# Substitutions in a nanobody directed at a bacterial carrier domain-containing protein

The target was a bacterial carrier domain-containing protein, possibly a single domain of it. The site was a largely helical surface mixing hydrophobic and charged side chains. All structures and binding outcomes here were computed, and none was measured experimentally.

Target sequence: MATELTPTEKIIRDFLLEEILYDKQLADLGPQDLLLENELMDSISIMQTVAFCEQIFEISIPEEELLPDHFENIRAISQLVERQLADKRASQ

Starting nanobody: EVQLVESGGGLVQAGGSLRLSCVASGIIIEGKALAWYRQPPGNERDWVATIAGGRTFYADSVKGRFTVSRDNAKNTLYLQMNSLEPEDTATYYCWDWLRDIWGQGTLVTVSS

Modelled complex:
């Protein structure tokens, strides 16, 4: 059921369970559980998740990164976040 | 120059409590994403807890026992550790997520 999550993945999972998917009565989410194909998320919840990640991780996610593959599951979202963190660190 | 300095580590009996401090200089920590990590002897650093955006997040192994907080007036991050177990023995580090800055660490030893 549960798989080992990175810290970034755990932060994203907790947000999704508490703020986005609270009405789905899910006990947990694994890093590869499908979010879009299972219709758990839509364009509004994607943008809410983007806003959360930008605030928490102090990053800016460009519009061109808002692709379905990047929001397919928690791992994909975490990889997007980590890429933006790495980019911001390099530009500092 | 940004610095993070941990303190409050020591020897404690299983079941006991400790509060770790991480004093920041060179940045204002209010609103920033800051974390506690720990490194057990002979192992890699493990994530413990994060505070960011008014929210807190915890590794499963410490949920309910550890509390991360910050005192903005003192520019200090805290980790309150209760119900300590021998498995909690480690050097504890604070870390700035964006700036990738680590403190020097403070050793916590939990004896059975």
């Amino acid at each position: 059921m549960a798989t080992e999550l990175t810290p970034t993945e755990k932060i994203i999972r907790d947000f999704l369970l508490e703020e986005i998917l609270y009405d789905k009565q899910l006990a947990d989410l694994g890093p590869q559980d499908l979010l879009l194909e299972n219709e758990l998320m839509d364009s509004i919840s994607i943008m809410q998740t983007v806003a959360f990640c930008e605030q928490i991780f102090e990053i800016s996610i460009p519009e061109e990164e808002l692709l379905p593959d990047h929001f397919e599951n928690i791992r994909a979202i975490s990889q997007l976040v980590e890429r933006q963190l790495a980019d911001k660190r390099a530009s500092q | 120059e940004v610095q993070l300095v941990e303190s409050g580590g020591g020897l404690v009996q299983a079941g006991g409590s400790l509060r770790l401090s991480c004093v920041a200089s060179g940045i204002i920590i209010e609103g920033k994403a800051l974390a506690w990590y720990r490194q057990p002897p002979g192992n890699e650093r493990d994530w413990v807890a994060t505070i960011a955006g008014g929210r807190t997040f915890y590794a499963d192994s410490v949920k309910g026992r550890f509390t991360v907080s910050r005192d903005n007036a003192k520019n200090t991050l805290y980790l309150q550790m209760n119900s300590l177990e021998p498995e909690d023995t480690a050097t504890y580090y604070c870390w700035d997520w964006l700036r990738d800055i680590w403190g020097q660490g403070t050793l916590v030893t939990v004896s059975s």

Residues were numbered sequentially along each chain, not by an antibody scheme. All substitutions were in the binder, and each variant was compared with the working design, the best found up to that point.

1. T50→I + A59→E + L98→E. In CDR2, T50 contacted target I11 and A59 grazed target K10. In CDR3, L98 lay against target E58 and K88, with a backbone hydrogen bond to R89. Introducing these substitutions lowered the predicted affinity, and no reliable pose emerged. A carboxylate beside target E58 may have been repelled, although no substitution was isolated.

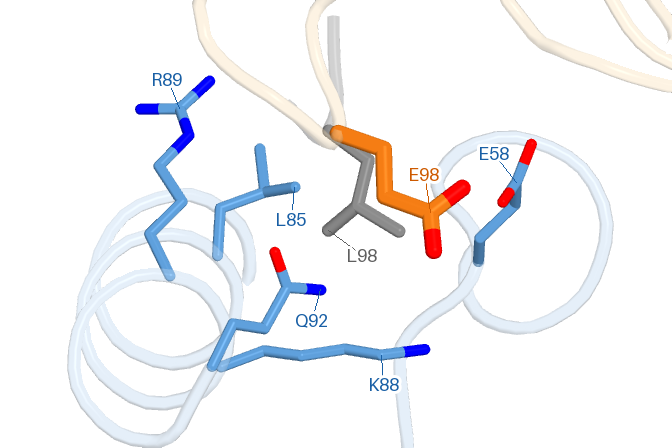
L98→E overlaid on the earlier pose near target E58, K88 and R89, with the old side chain gray, the new one orange and target residues blue. Here and below, any dashes link polar atoms that lie close in one sampled model; the text goes by what most predictions agree on, which may be fewer bonds.

2. F57→V + W97→Y. Binder F57 (CDR2) contacted target I11, D14 and F52, while W97 (CDR3) covered target P7, T8, I11 and F57. The pair produced much tighter predicted binding and became the working design. V57 met target K10 and I11. Y97 retained target F57 and the backbone hydrogen bond to R89, and binder K32 reached target E58. Smaller side chains may have let the loops settle better.

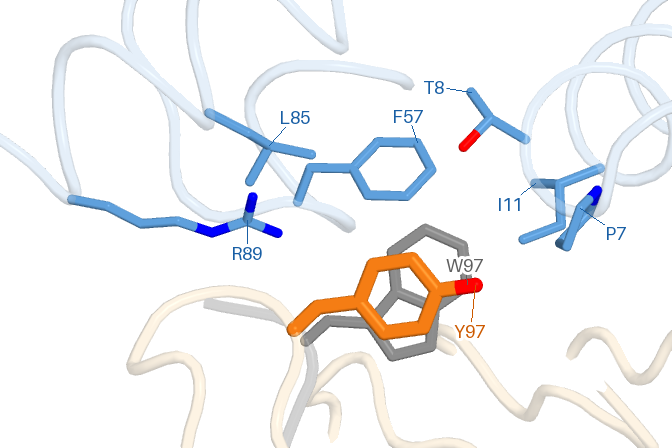
W97→Y near target P7, I11, F57 and R89.

3. A33→H + Y97→L. Both A33 (CDR1) and Y97 rested against target F57. Versus the working design, this variant was predicted to be a far weaker binder. It could not be placed reliably, leaving no contacts to explain the loss.

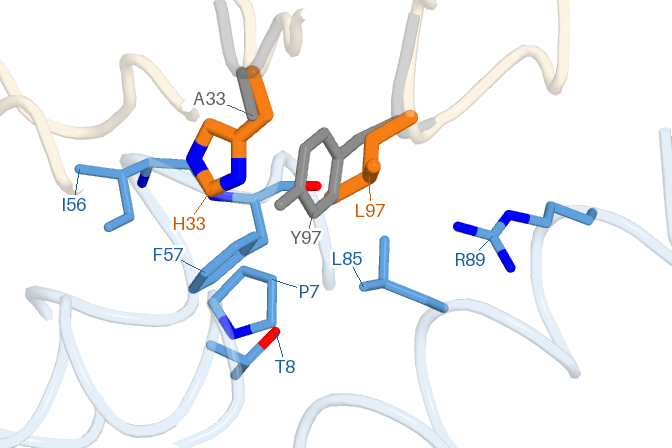
Y97→L + A33→H overlaid on the earlier pose near target I56, F57 and L85.

4. G31→R + A33→P + Y97→L. G31 (CDR1) skimmed target I56, and the other two residues contacted target F57. Predicted binding was superior, and this became the working design. L97 reached target L85 and kept the backbone bond to R89, plausibly a good aliphatic match. P33 brushed target I56, and R31 had no stable partner. Binder K32 gained a salt bridge to target E58 as R99 lost one. Since variant 3 also carried L97, the difference lay at positions 31 and 33.

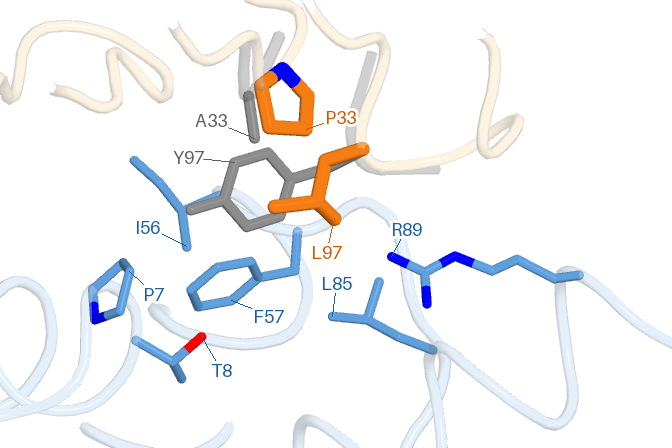
Y97→L + A33→P near target I56, F57, L85 and R89.

5. R55→F + L98→V. R55 (CDR2) formed salt bridges with target E18 and E19 and contacted F15 and F52, while L98 touched target E58. The substitutions left predicted affinity about the same and were not kept. F55 lay against target D14, F15, E18 and F52, and V98 against target F57, E58 and K88. Added packing may have offset the lost salt bridges.

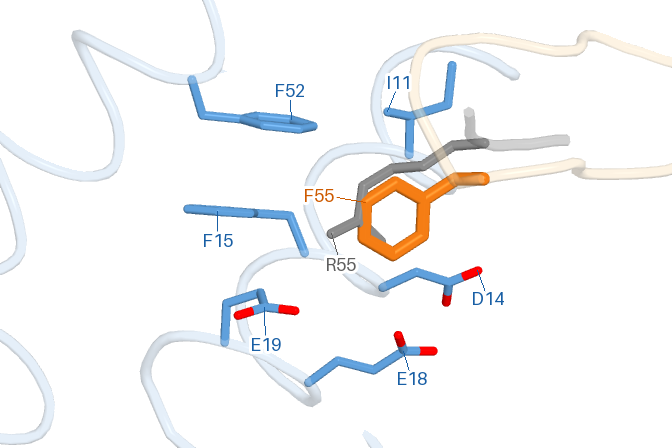
R55→F near target F15, E18, E19 and F52.

6. R31→G + L97→W. R31 had no consistent target contact, whereas L97 met target L85 and R89. The result was much weaker predicted binding, with no dependable pose. Tryptophan may have crowded this arrangement, or R31 may have mattered indirectly. Both residues had been accommodated in the starting design.

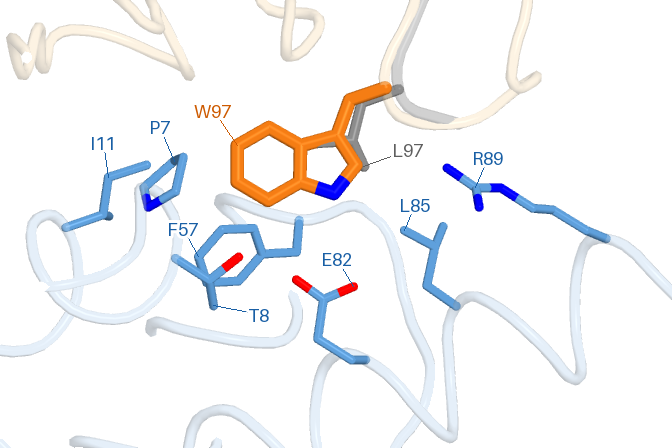
L97→W near target F57, L85 and R89.

7. K32→H + W95→D + D100→Q. K32 (CDR1) was salt-bridged to target E58. In CDR3, W95 lay against target R89 and D100 grazed it. This variant was predicted to be the weaker binder. Q100 contacted target R89, but H32 and D95 found no stable partners. Losing the salt bridge and the aromatic contact probably outweighed the gains, which included binder R31 reaching target E58.

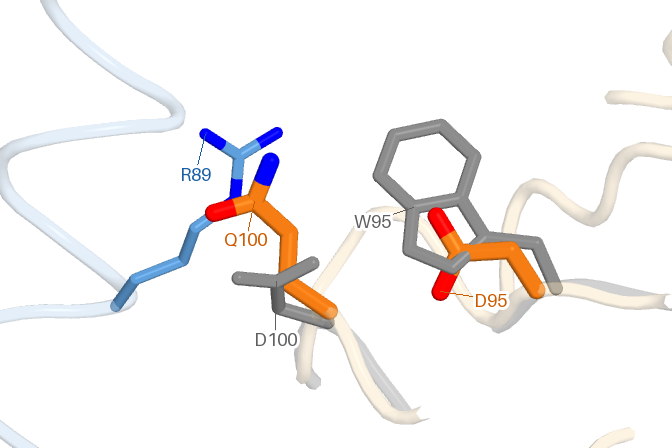
D100→Q + W95→D near target R89.

8. T50→A + A52→D + R99→S. T50 lightly touched target P7 and I11, A52 (CDR2) sat against target I56, and R99 (CDR3) skimmed target Q92. Predicted binding was far inferior, and the pose was uncertain. Placing a charge against hydrophobic target I56 was a plausible cause.

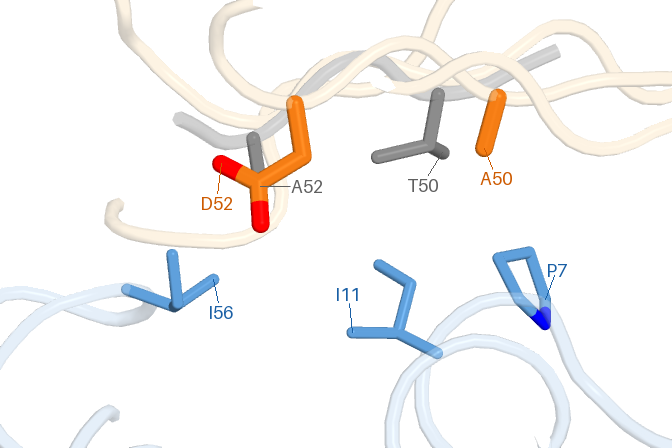
A52→D + T50→A near target P7, I11 and I56.

9. P33→H + V57→F. P33 brushed target I56, and V57 contacted target K10 and I11. Introducing the pair raised the predicted affinity, giving a new working design. H33 hydrogen-bonded to the backbone of target I56, lay against target F57 and bonded to E58 through its own backbone. Binder F57 bridged target I11 and F52, while W47 and T50 gained contact with I11. These gains apparently outweighed lost salt bridges to target E18 and E58. H33 and L97 had fared poorly together in variant 3, which suggested a dependence on binder R31, F57 or both.

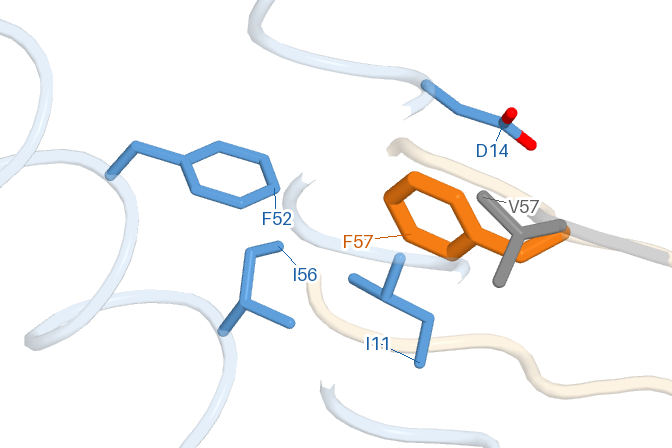
V57→F near target I11, F52 and I56, with the earlier binder overlaid on the new pose.

10. K32→Y + L97→F + L98→M. K32 grazed target E58. L97 contacted target F57 and L85, L98 contacted target K88 and Q92, and both leucines made backbone bonds to target R89. The substitutions produced much weaker predicted binding and no trustworthy pose. The altered CDR3 side chains may have disturbed those bonds.

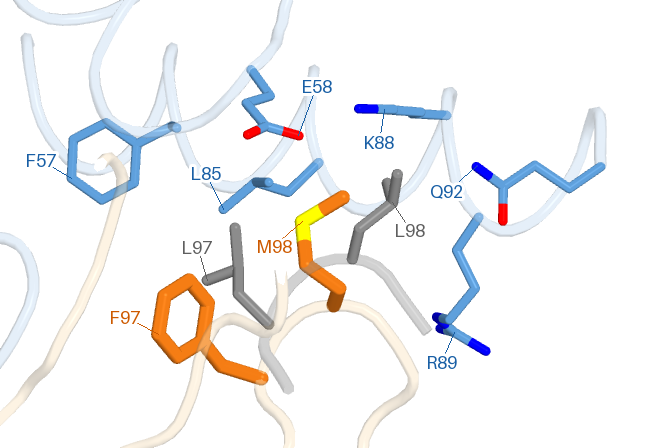
L98→M + L97→F near target F57, L85, K88 and R89.

11. K32→R + T50→I + R55→K. K32 lay at the edge of target E58, T50 touched target I11, and R55 paired with target E19 while contacting F52. This variant was predicted to be a far weaker binder, although its charges were conserved. As with variant 1, which shared I50, placement was unreliable, suggesting limited room beside target I11.

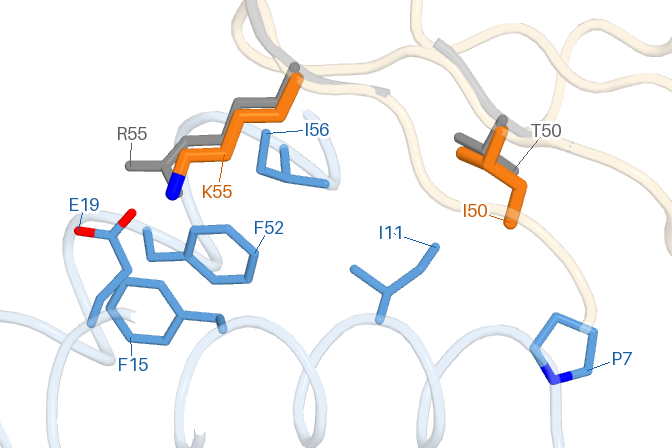
R55→K + T50→I overlaid on the earlier pose near target I11, E19 and F52.

12. R55→T + F57→M + L97→W. R55 engaged target E19 and F52, binder F57 spanned target I11 and F52, and L97 met target F57 and L85. Predicted binding was far inferior, with no settled pose. Changing both partners of target F52 while enlarging position 97 may have weakened both ends of the interface.

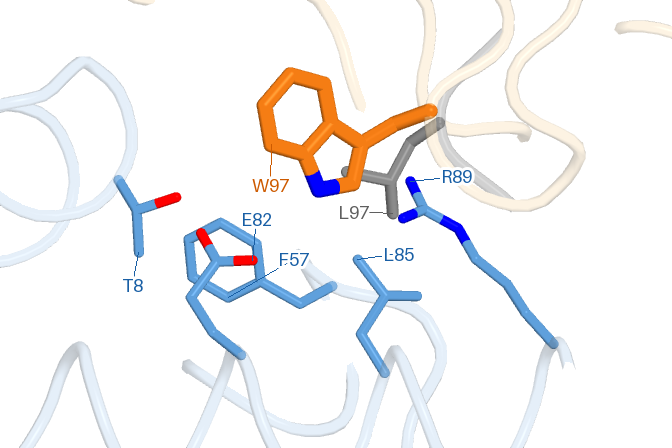
L97→W overlaid on the earlier pose near target F57, L85 and R89.

13. K32→H + T50→S. K32 made slight contact with target E58, and T50 rested against target I11. Predicted affinity was essentially unchanged, and the working design was retained. H32 hydrogen-bonded to target E58, and binder D60 gained a salt bridge to target R13. S50 only brushed target I11, so polar gains may have balanced reduced packing.

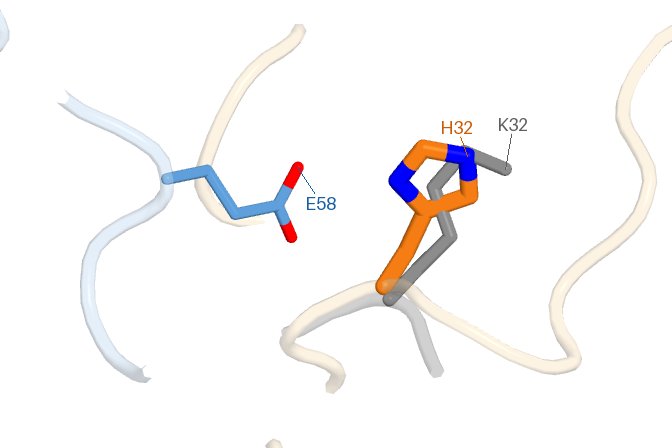
K32→H near target E58.

14. H33→F + A52→V. H33 engaged target I56, F57 and E58, and A52 abutted target I56. The pair produced much weaker predicted binding and an unresolved pose. Phenylalanine could not supply the histidine's side-chain hydrogen bond, and valine may have crowded target I56.

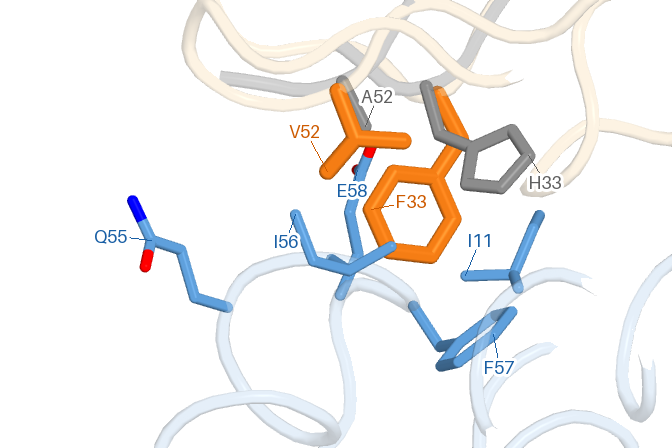
H33→F + A52→V overlaid on the earlier pose near target I56, F57 and E58.

15. H33→A + L97→V. H33 and L97 both lay against target F57, with L97 also reaching target L85. This variant was predicted to be a far weaker binder and could not be docked reliably. Alanine had served at position 33 earlier, but shortening both residues probably left target F57 poorly covered.

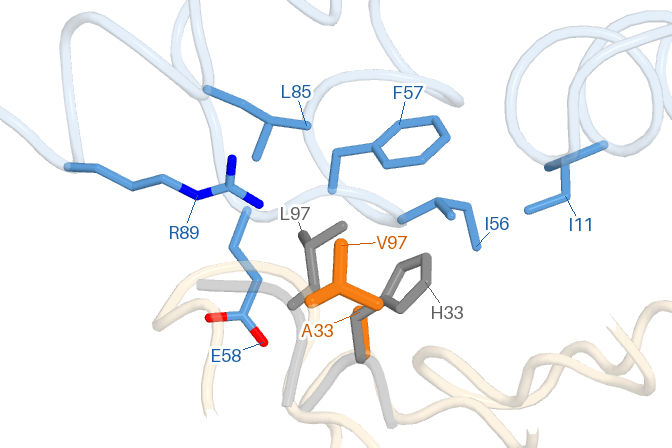
H33→A + L97→V overlaid on the earlier pose near target I56, F57 and L85.

16. A52→W + W95→Y. A52 contacted target I56, and W95 skimmed target R89. Predicted binding was far inferior, without a credible pose. All variants that enlarged A52 behaved this way, consistent with a tight space, although each carried other substitutions.

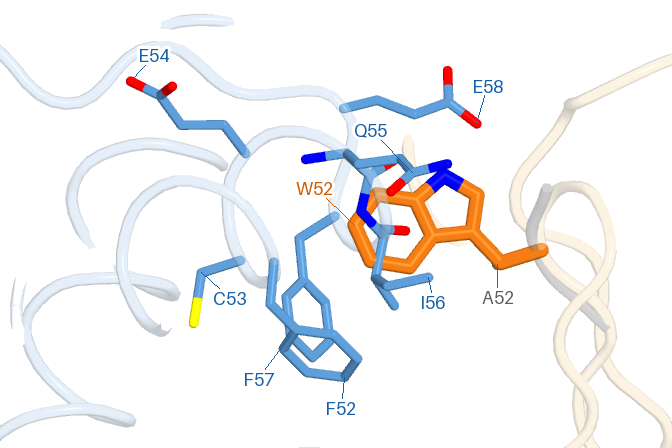
A52→W overlaid on the earlier pose near target F52, I56 and F57.

The best design overall was variant 9, which differed from the start by G31→R + A33→H + W97→L. Its interface was modelled with confidence, and its predicted binding was far better than that of the starting nanobody.

Final sequence: EVQLVESGGGLVQAGGSLRLSCVASGIIIERKHLAWYRQPPGNERDWVATIAGGRTFYADSVKGRFTVSRDNAKNTLYLQMNSLEPEDTATYYCWDLLRDIWGQGTLVTVSS

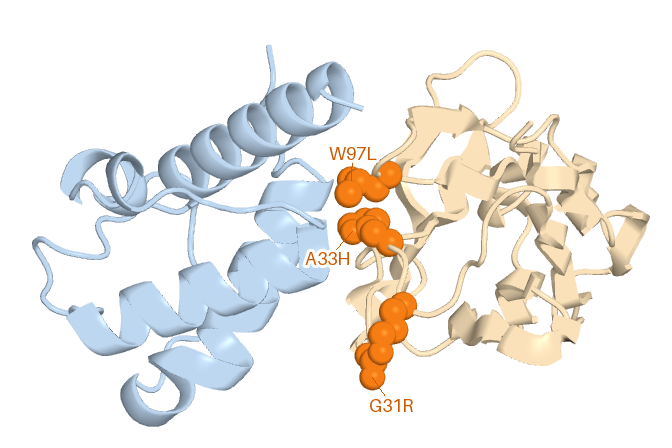
The final complex, with the target pale blue, the binder pale orange and side chains differing from the start as orange spheres.

The predictions favored coverage of the target's hydrophobic residues, supported by backbone hydrogen bonds. Binder W47 (framework), T50 and F57 gathered around target I11, and small A52 fitted against target I56. Histidine at position 33 combined a hydrogen bond to that residue's backbone with packing against target F57. Leucine at 97 reached target F57 and L85, and the binder backbone at 97 and 98 held target R89. R55 paired with target E19 and contacted F52, although phenylalanine was tolerated there in one combination. R31 was carried forward without a clear role at the interface.

The predictions disfavored isoleucine at binder position 50, larger or charged residues at 52, and tryptophan, phenylalanine or valine in place of L97. Variants with acidic residues at 95 or 98 also fared worse. Because every variant combined substitutions, these preferences were inferences tied to the surrounding sequence.